The target is a sensor domain-containing protein from Nocardia.

Target sequence: MSFRPVGIAIAAVVLAGCGDSTISGNPTASQSSVTIVHTDSGLTRLLPGASQFPSHYEAVTLPVDAAGQAAGDLDGVLPGATIDPATCAPQAPTAGPVVMVGTDDHARATLTVELVRTDQNLATLRDQLQRCGTVKVARAGANATITTEMDPPPPLDADDTLALRRTVSSESGSAGMTRHMQTLLGQIGDVRINVTYMSFSDGKADAESLDTLFTTAVTKVRKG

Starting binder sequence: MSNDDLFDRKKEEVKAALESGDEDKLEDLFQNLNPLLAIMFLASYFPGNDDPEEALRLLARVAR

Structure prediction before any mutation:
Amino acid sequence: MSFRPVGIAIAAVVLAGCGDSTISGNPTASQSSVTIVHTDSGLTRLLPGASQFPSHYEAVTLPVDAAGQAAGDLDGVLPGATIDPATCAPQAPTAGPVVMVGTDDHARATLTVELVRTDQNLATLRDQLQRCGTVKVARAGANATITTEMDPPPPLDADDTLALRRTVSSESGSAGMTRHMQTLLGQIGDVRINVTYMSFSDGKADAESLDTLFTTAVTKVRKG
Amino acid sequence: MSNDDLFDRKKEEVKAALESGDEDKLEDLFQNLNPLLAIMFLASYFPGNDDPEEALRLLARVAR
Repeated sequence: MSFRPVGIAIAAVVLAGCGDSTISGNPTASQSSVTIVHTDSGLTRLLPGASQFPSHYEAVTLPVDAAGQAAGDLDGVLPGATIDPATCAPQAPTAGPVVMVGTDDHARATLTVELVRTDQNLATLRDQLQRCGTVKVARAGANATITTEMDPPPPLDADDTLALRRTVSSESGSAGMTRHMQTLLGQIGDVRINVTYMSFSDGKADAESLDTLFTTAVTKVRKG
Repeated sequence: MSNDDLFDRKKEEVKAALESGDEDKLEDLFQNLNPLLAIMFLASYFPGNDDPEEALRLLARVAR
């Protein structure tokens, strides 16, 4: 029986508030940057509304720990997985993730919005992904292969966007499900927007819903 | 076994564990499912405006 103490002790916040006559008179300089890193107050508000998902999806905002799980799934990397090459591991965000998931049971698919804050720009991510077209992951004795292909950006002119296709295939037959993903990435300042259609079937991807929701999500983050 | 057959089997296993309240079985199932697939099966069981908060908390616990 393995245990996993998730002890995130980012404790040592330097609270050098000089001249603080009230408990939090001007509290905010160095703490705000650290607090912003670990708080979702700015990110959750930037998610689209559930009614902005296409009507064939049932949309829900995930609690924080489930959001972390879903975010790993969007990269094809489960928590605790070994990644080969190691340089293909996703860079950790500085805040978030926050995640909203639309489910379409009939299509056996999800449409997901993830927001994070990150120091990595999309050009750096694109260069990494170009070197990481095939990645092996291993967890708990199960192996999977992630293939990533870059697509042309959507016809709408959007600076700082990437379009990806990914497939995650398990090595041994029934150990895990093969899934297919189409992802649109955008970035506005330090906020990275990931909208992903993930399918557990061989049906056509819902590209129209993906494109529409991505446009909605980018517009929402721009309004701030 | 095809992806479709595996999907149907896993969906029924999660549904049965939810109906029986077997949290140990749910935990075992969720450890071996893609997180987004587990979320889809939860949403399918709790349709509409129902709040699957308890089952999402279970998913989050296995994530740790």

All structures and outcomes here are computed predictions, not measurements of affinity.

## Design 1: positions 7 and 48

F7→Y + G48→D has a predicted binding outlook that is likely neutral. In the binder's first helix, tyrosine keeps phenylalanine's packing against target R108, M177 and F200 and adds a hydrogen bond to target D105. The loop replacement puts a negative charge near target E58, so gain and cost may cancel. The starting binder remains the reference, the best design so far.

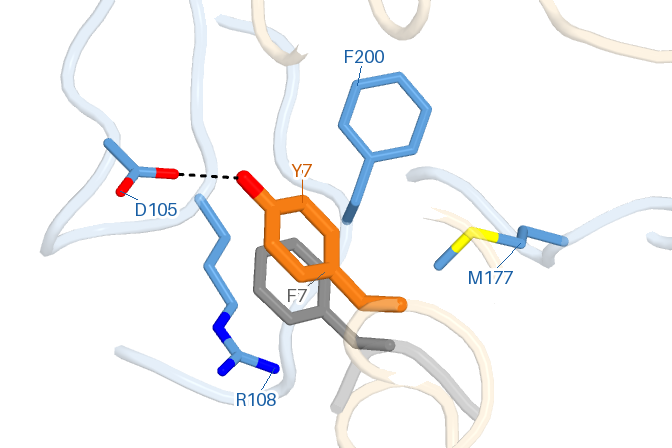
F7→Y beside target D105, R108, M177 and F200, with the old side chain gray, the new one orange and target residues blue. Throughout, dashed lines are the polar contacts of just the one model drawn; the text goes by what most predictions agree on, which may be fewer bonds.

## Design 2: positions 6 and 39

Here is what L6→K + I39→V does in the model: it keeps affinity about the same. Lysine's hydrocarbon stem can stand in for leucine, and it still rests on target M177. In helix 3, valine retains isoleucine's contact with target L62 and also meets target V101. Neither replacement is kept.

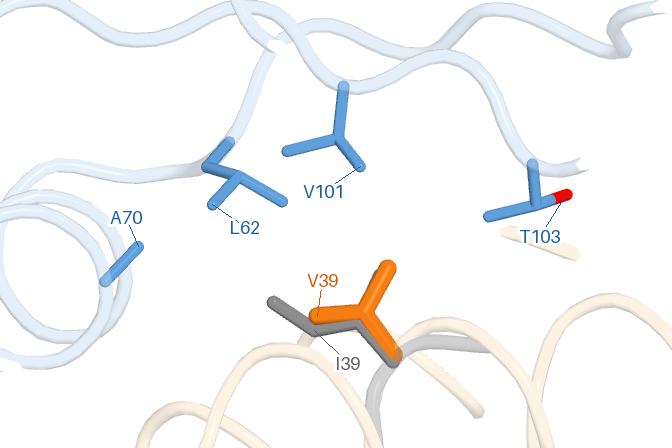
I39→V with target L62, A70, V101 and T103.

## Design 3: positions 11 and 36

K11→R + L36→M, compared with the reference, is predicted to roughly preserve affinity. Arginine maintains the salt bridge to target D105. Methionine occupies leucine's largely nonpolar site at target A70, L74, V101 and M198, and extends to T112 and F200. The added reach brings no evident advantage, and the reference stands.

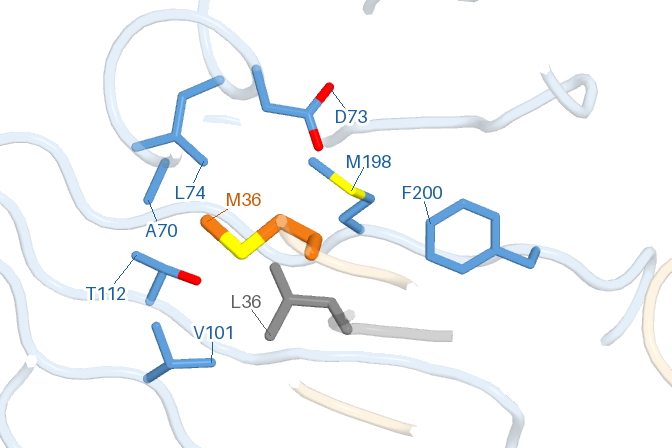
L36→M among target A70, D73, L74, V101, T112, M198 and F200.

## Design 4: positions 3 and 35

N3→H + P35→S leaves the binder weaker in the prediction. Histidine loses asparagine's hydrogen bonds to the backbone of target T178 and F200, along with its packing on M177. Early in helix 3, serine gains a backbone hydrogen bond to target D73 but gives up proline's packing against D73 and L78. Either loss could matter, and the pair is dropped.

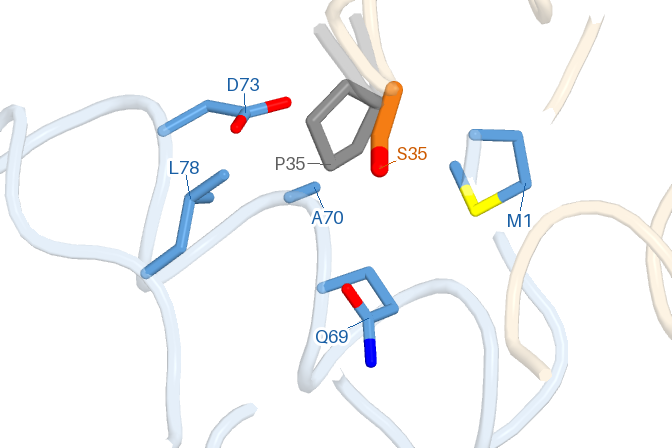
P35→S near target Q69, A70, D73 and L78.

## Design 5: positions 11 and 59

With K11→E + L59→H in place, predicted binding stays about level. Glutamate turns the salt bridge with target D105 into a meeting of like charges, while histidine in helix 4 only grazes target A66. Tolerance of this reversal suggests that the bridge contributes little, as is common for ion pairs exposed to water. The reference is unchanged.

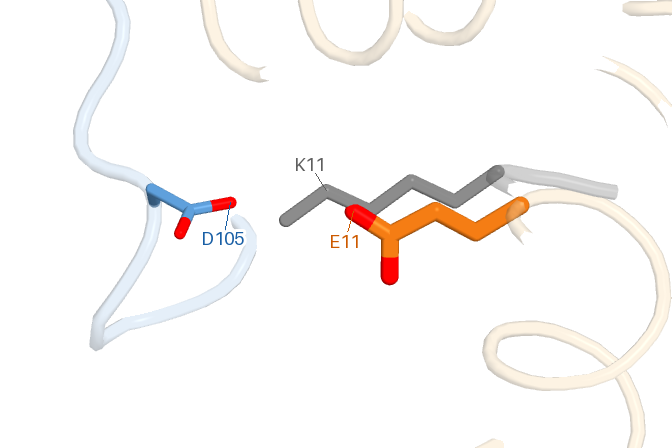
K11→E next to target D105.

## Design 6: positions 43 and 64

For A43→S + R64→F, the computed outlook is likely neutral. Serine replaces alanine's packing on target T103 with hydrogen bonds to T103 and E58. At the binder's C-terminus, phenylalanine trades a salt bridge with target D65 for packing along D65, A66 and Q69. These exchanges appear to balance, and neither is carried forward.

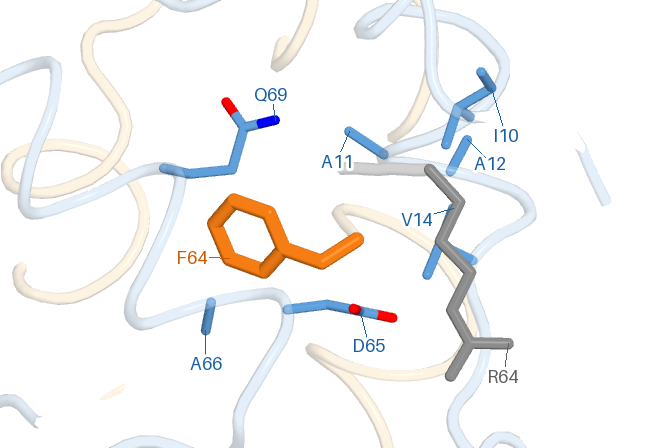
R64→F with target D65, A66 and Q69, the old binder overlaid on the new pose.

## Design 7: positions 36 and 40

Here is what L36→P + M40→I does to predicted affinity: it lowers it sharply. Proline lacks the amide hydrogen that leucine donates to target D73, and it no longer reaches target A70, L74 or V101. Isoleucine, shorter than methionine, loses target R108 and A109. Helix 3 thus gives up contacts on successive turns, though the cost cannot be assigned to either replacement. The pair is discarded.

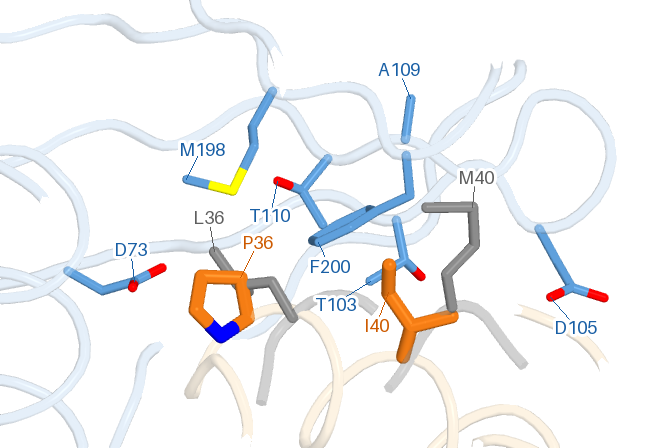
L36→P + M40→I facing target D73, T103, A109, T110, M198 and F200.

## Design 8: positions 11 and 37

K11→P + L37→S is predicted to reduce affinity greatly relative to the reference. The model finds no reliable placement for this binder, so its new contacts are unknown. Proline could disrupt helix 1, a more drastic change than losing the bridge to target D105. Serine removes a leucine that covers target M177 and F200. Both explanations are plausible, and the reference stays.

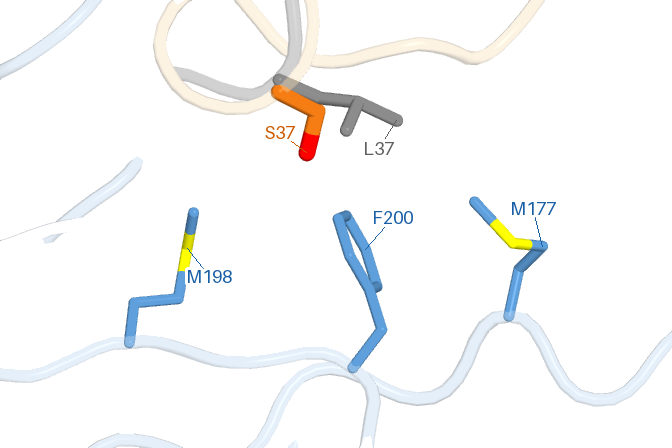
L37→S with target M177, M198 and F200.

## Design 9: positions 52 and 60

P52→K + A60→D leaves the binder stronger, according to the model. The replaced side chains' contacts do not explain this: lysine only brushes target V60, and aspartate sits near the like-charged target D65, where alanine had packed. The pose shifts, however, bringing binder L59 against target P63 and A66, and binder A63 against target D65. Helix 4 may simply sit better. This design becomes the reference.

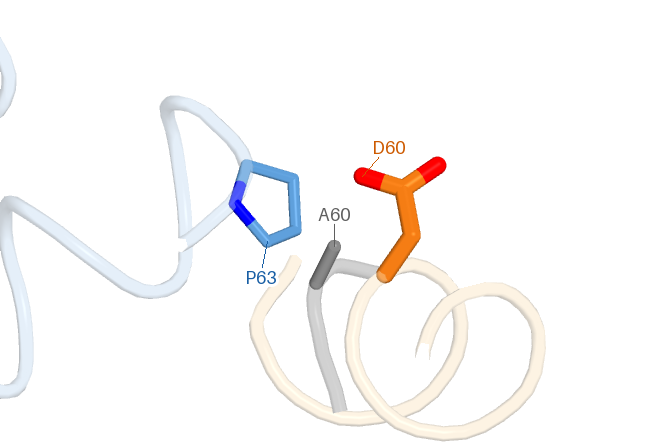
A60→D near target P63, the old binder overlaid on the new pose.

## Design 10: positions 3, 7 and 40

With N3→L + F7→H + M40→G in place, predicted binding falls. Leucine cannot make asparagine's side-chain hydrogen bonds and moves to target S201 and D202. Histidine keeps target R108 and F200 but loses M177. Glycine removes methionine's packing on target T103, R108, A109 and F200, and may also loosen helix 3. Thinner coverage of this patch is a likely cause, and all three replacements are set aside.

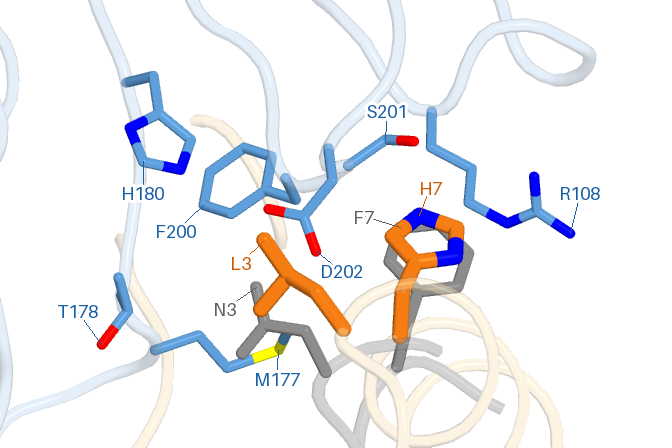
N3→L + F7→H around target R108, M177, T178, F200, S201 and D202.

## Design 11: positions 3 and 43

The predicted outlook for N3→S + A43→R is likely neutral. Serine loses the hydrogen bonds to the target backbone, while binder D4 finds one with target S201. Arginine packs on target V60, whereas alanine had met T103. Binder N3's bonds therefore seem replaceable, which cautions against blaming their loss alone for designs 4 and 10. Design 9 remains the reference.

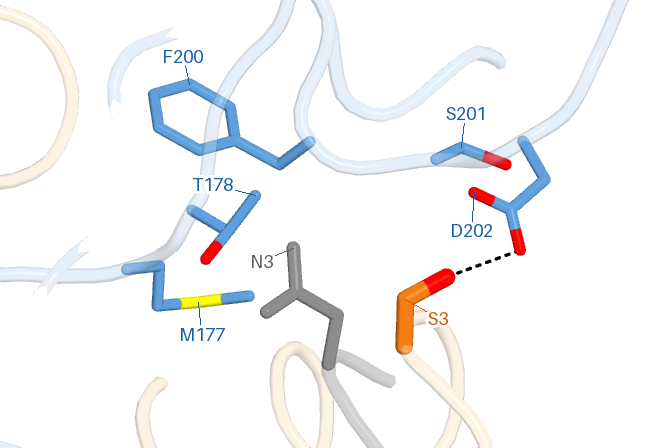
N3→S beside target M177, T178, F200, S201 and D202.

## Design 12: positions 7, 31 and 44

Here is what F7→D + Q31→E + S44→Y does in the prediction: it lowers affinity steeply. No dependable pose emerges. Aspartate puts a charge where an aromatic ring covered target M177 and F200, and tyrosine adds bulk where serine only skimmed target D105. Glutamate replaces a glutamine with marginal contact to target R139. Loss of the ring is a reasonable but untested explanation, and nothing is kept.

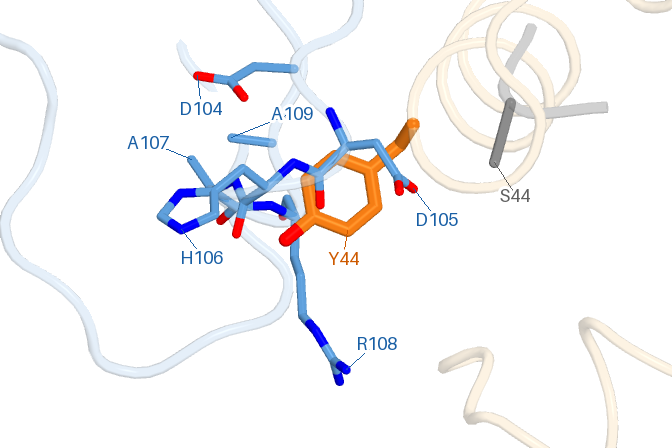
S44→Y beside target D104 through A109, the variant overlaid on the earlier design's pose.

## Design 13: positions 36 and 39

L36→P + I39→V, compared with the reference, is predicted to enhance affinity. Proline again forfeits the hydrogen bond to target D73, but packs against D73, T110 and M198. Valine leaves target L62 for V101 and T103, and binder P35 gains target A70.

The smaller side chains may let helix 3 settle differently against the target's strands. Both have appeared without benefit, in designs 7 and 2, but here they are together, with binder M40 intact and helix 4 altered. Their value seems to depend on context. This design is the new reference.

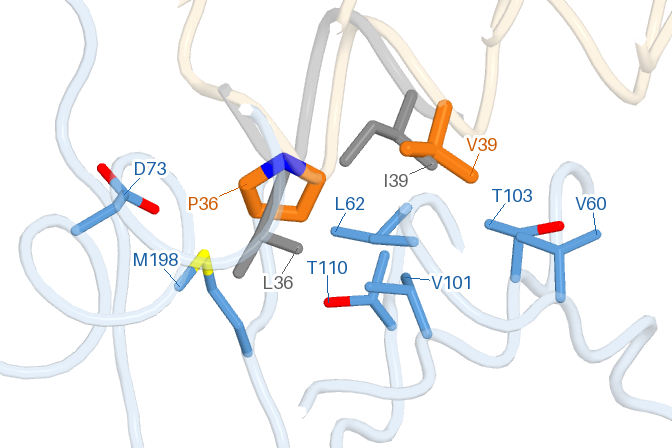
L36→P + I39→V with target L62, D73, V101, T103, T110 and M198.

## Design 14: positions 52 and 64

K52→Y + R64→L leaves the binder weaker by prediction. In the current reference, binder K52 forms a salt bridge with target E58, and binder R64 with target D65. The replacements retain only packing, tyrosine on target V60 and leucine on D65. Lost charge pairing may be responsible, although design 6 tolerates the removal of binder R64. Design 13 stays the reference.

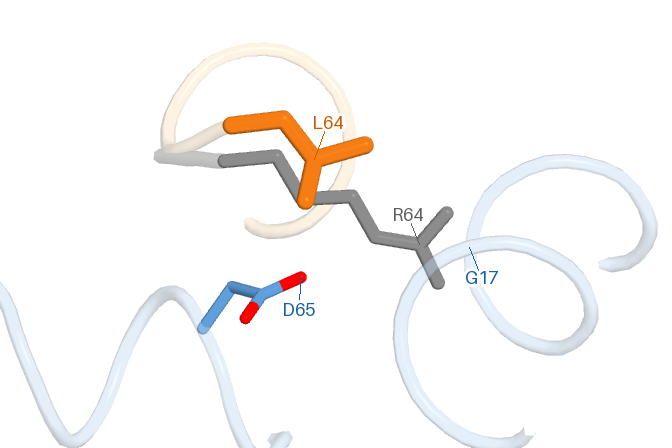
R64→L near target D65, the old binder overlaid on the new pose.

## Design 15: positions 32, 35 and 43

With N32→L + P35→V + A43→N in place, predicted binding rises. Valine keeps proline's contacts with target Q69 and A70, adds L62, and donates a backbone hydrogen bond to D73. Serine makes that bond in design 4 too, so nonpolar bulk may be the useful difference. Where alanine hardly reached the target, asparagine hydrogen-bonds to T103 and the backbone of E58. Position 32 has no consistent target contact before or after. The contributions cannot be separated, and all three replacements are kept.

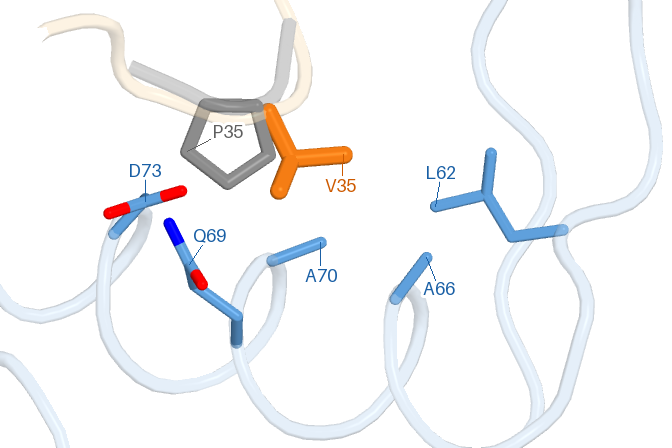
P35→V among target L62, A66, Q69, A70 and D73.

## The resulting binder

Design 15 is the best overall, with a confidently modelled interface and far better predicted binding than the start. It carries N32→L + P35→V + L36→P + I39→V + A43→N + P52→K + A60→D.

Final binder sequence: MSNDDLFDRKKEEVKAALESGDEDKLEDLFQLLNVPLAVMFLNSYFPGNDDKEEALRLLDRVAR

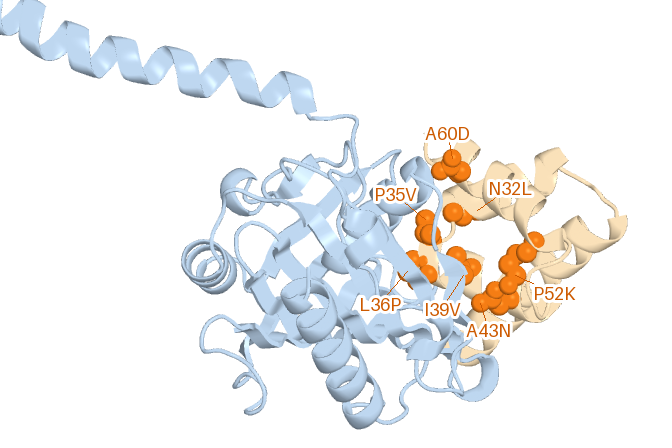
The whole complex, with the target pale blue, the binder pale orange and side chains that differ from the start as orange spheres.

## What the target asks of a binder

The predictions favor nonpolar coverage of target M177, F200 and the neighboring strands, supplied by an aromatic ring at binder position 7, leucine at 37 and methionine at 40. Along helix 3, they favor the compact combination of V35, P36 and V39, followed by a hydrogen-bonding residue, N43, facing target E58 and T103.

At the edges, the best design pairs binder D4 and D8 with target R108, binder K52 with target E58, and binder R64 with target D65. Charge at binder position 11 appears to matter little, and binder D60 is accommodated despite a nearby like charge.

The predictions disfavor designs that put small or polar residues at binder positions 7 or 37, shorten M40, place proline within helix 1, or remove the charges at 52 and 64 together. Each preference comes from combined replacements and may change with the neighboring residues.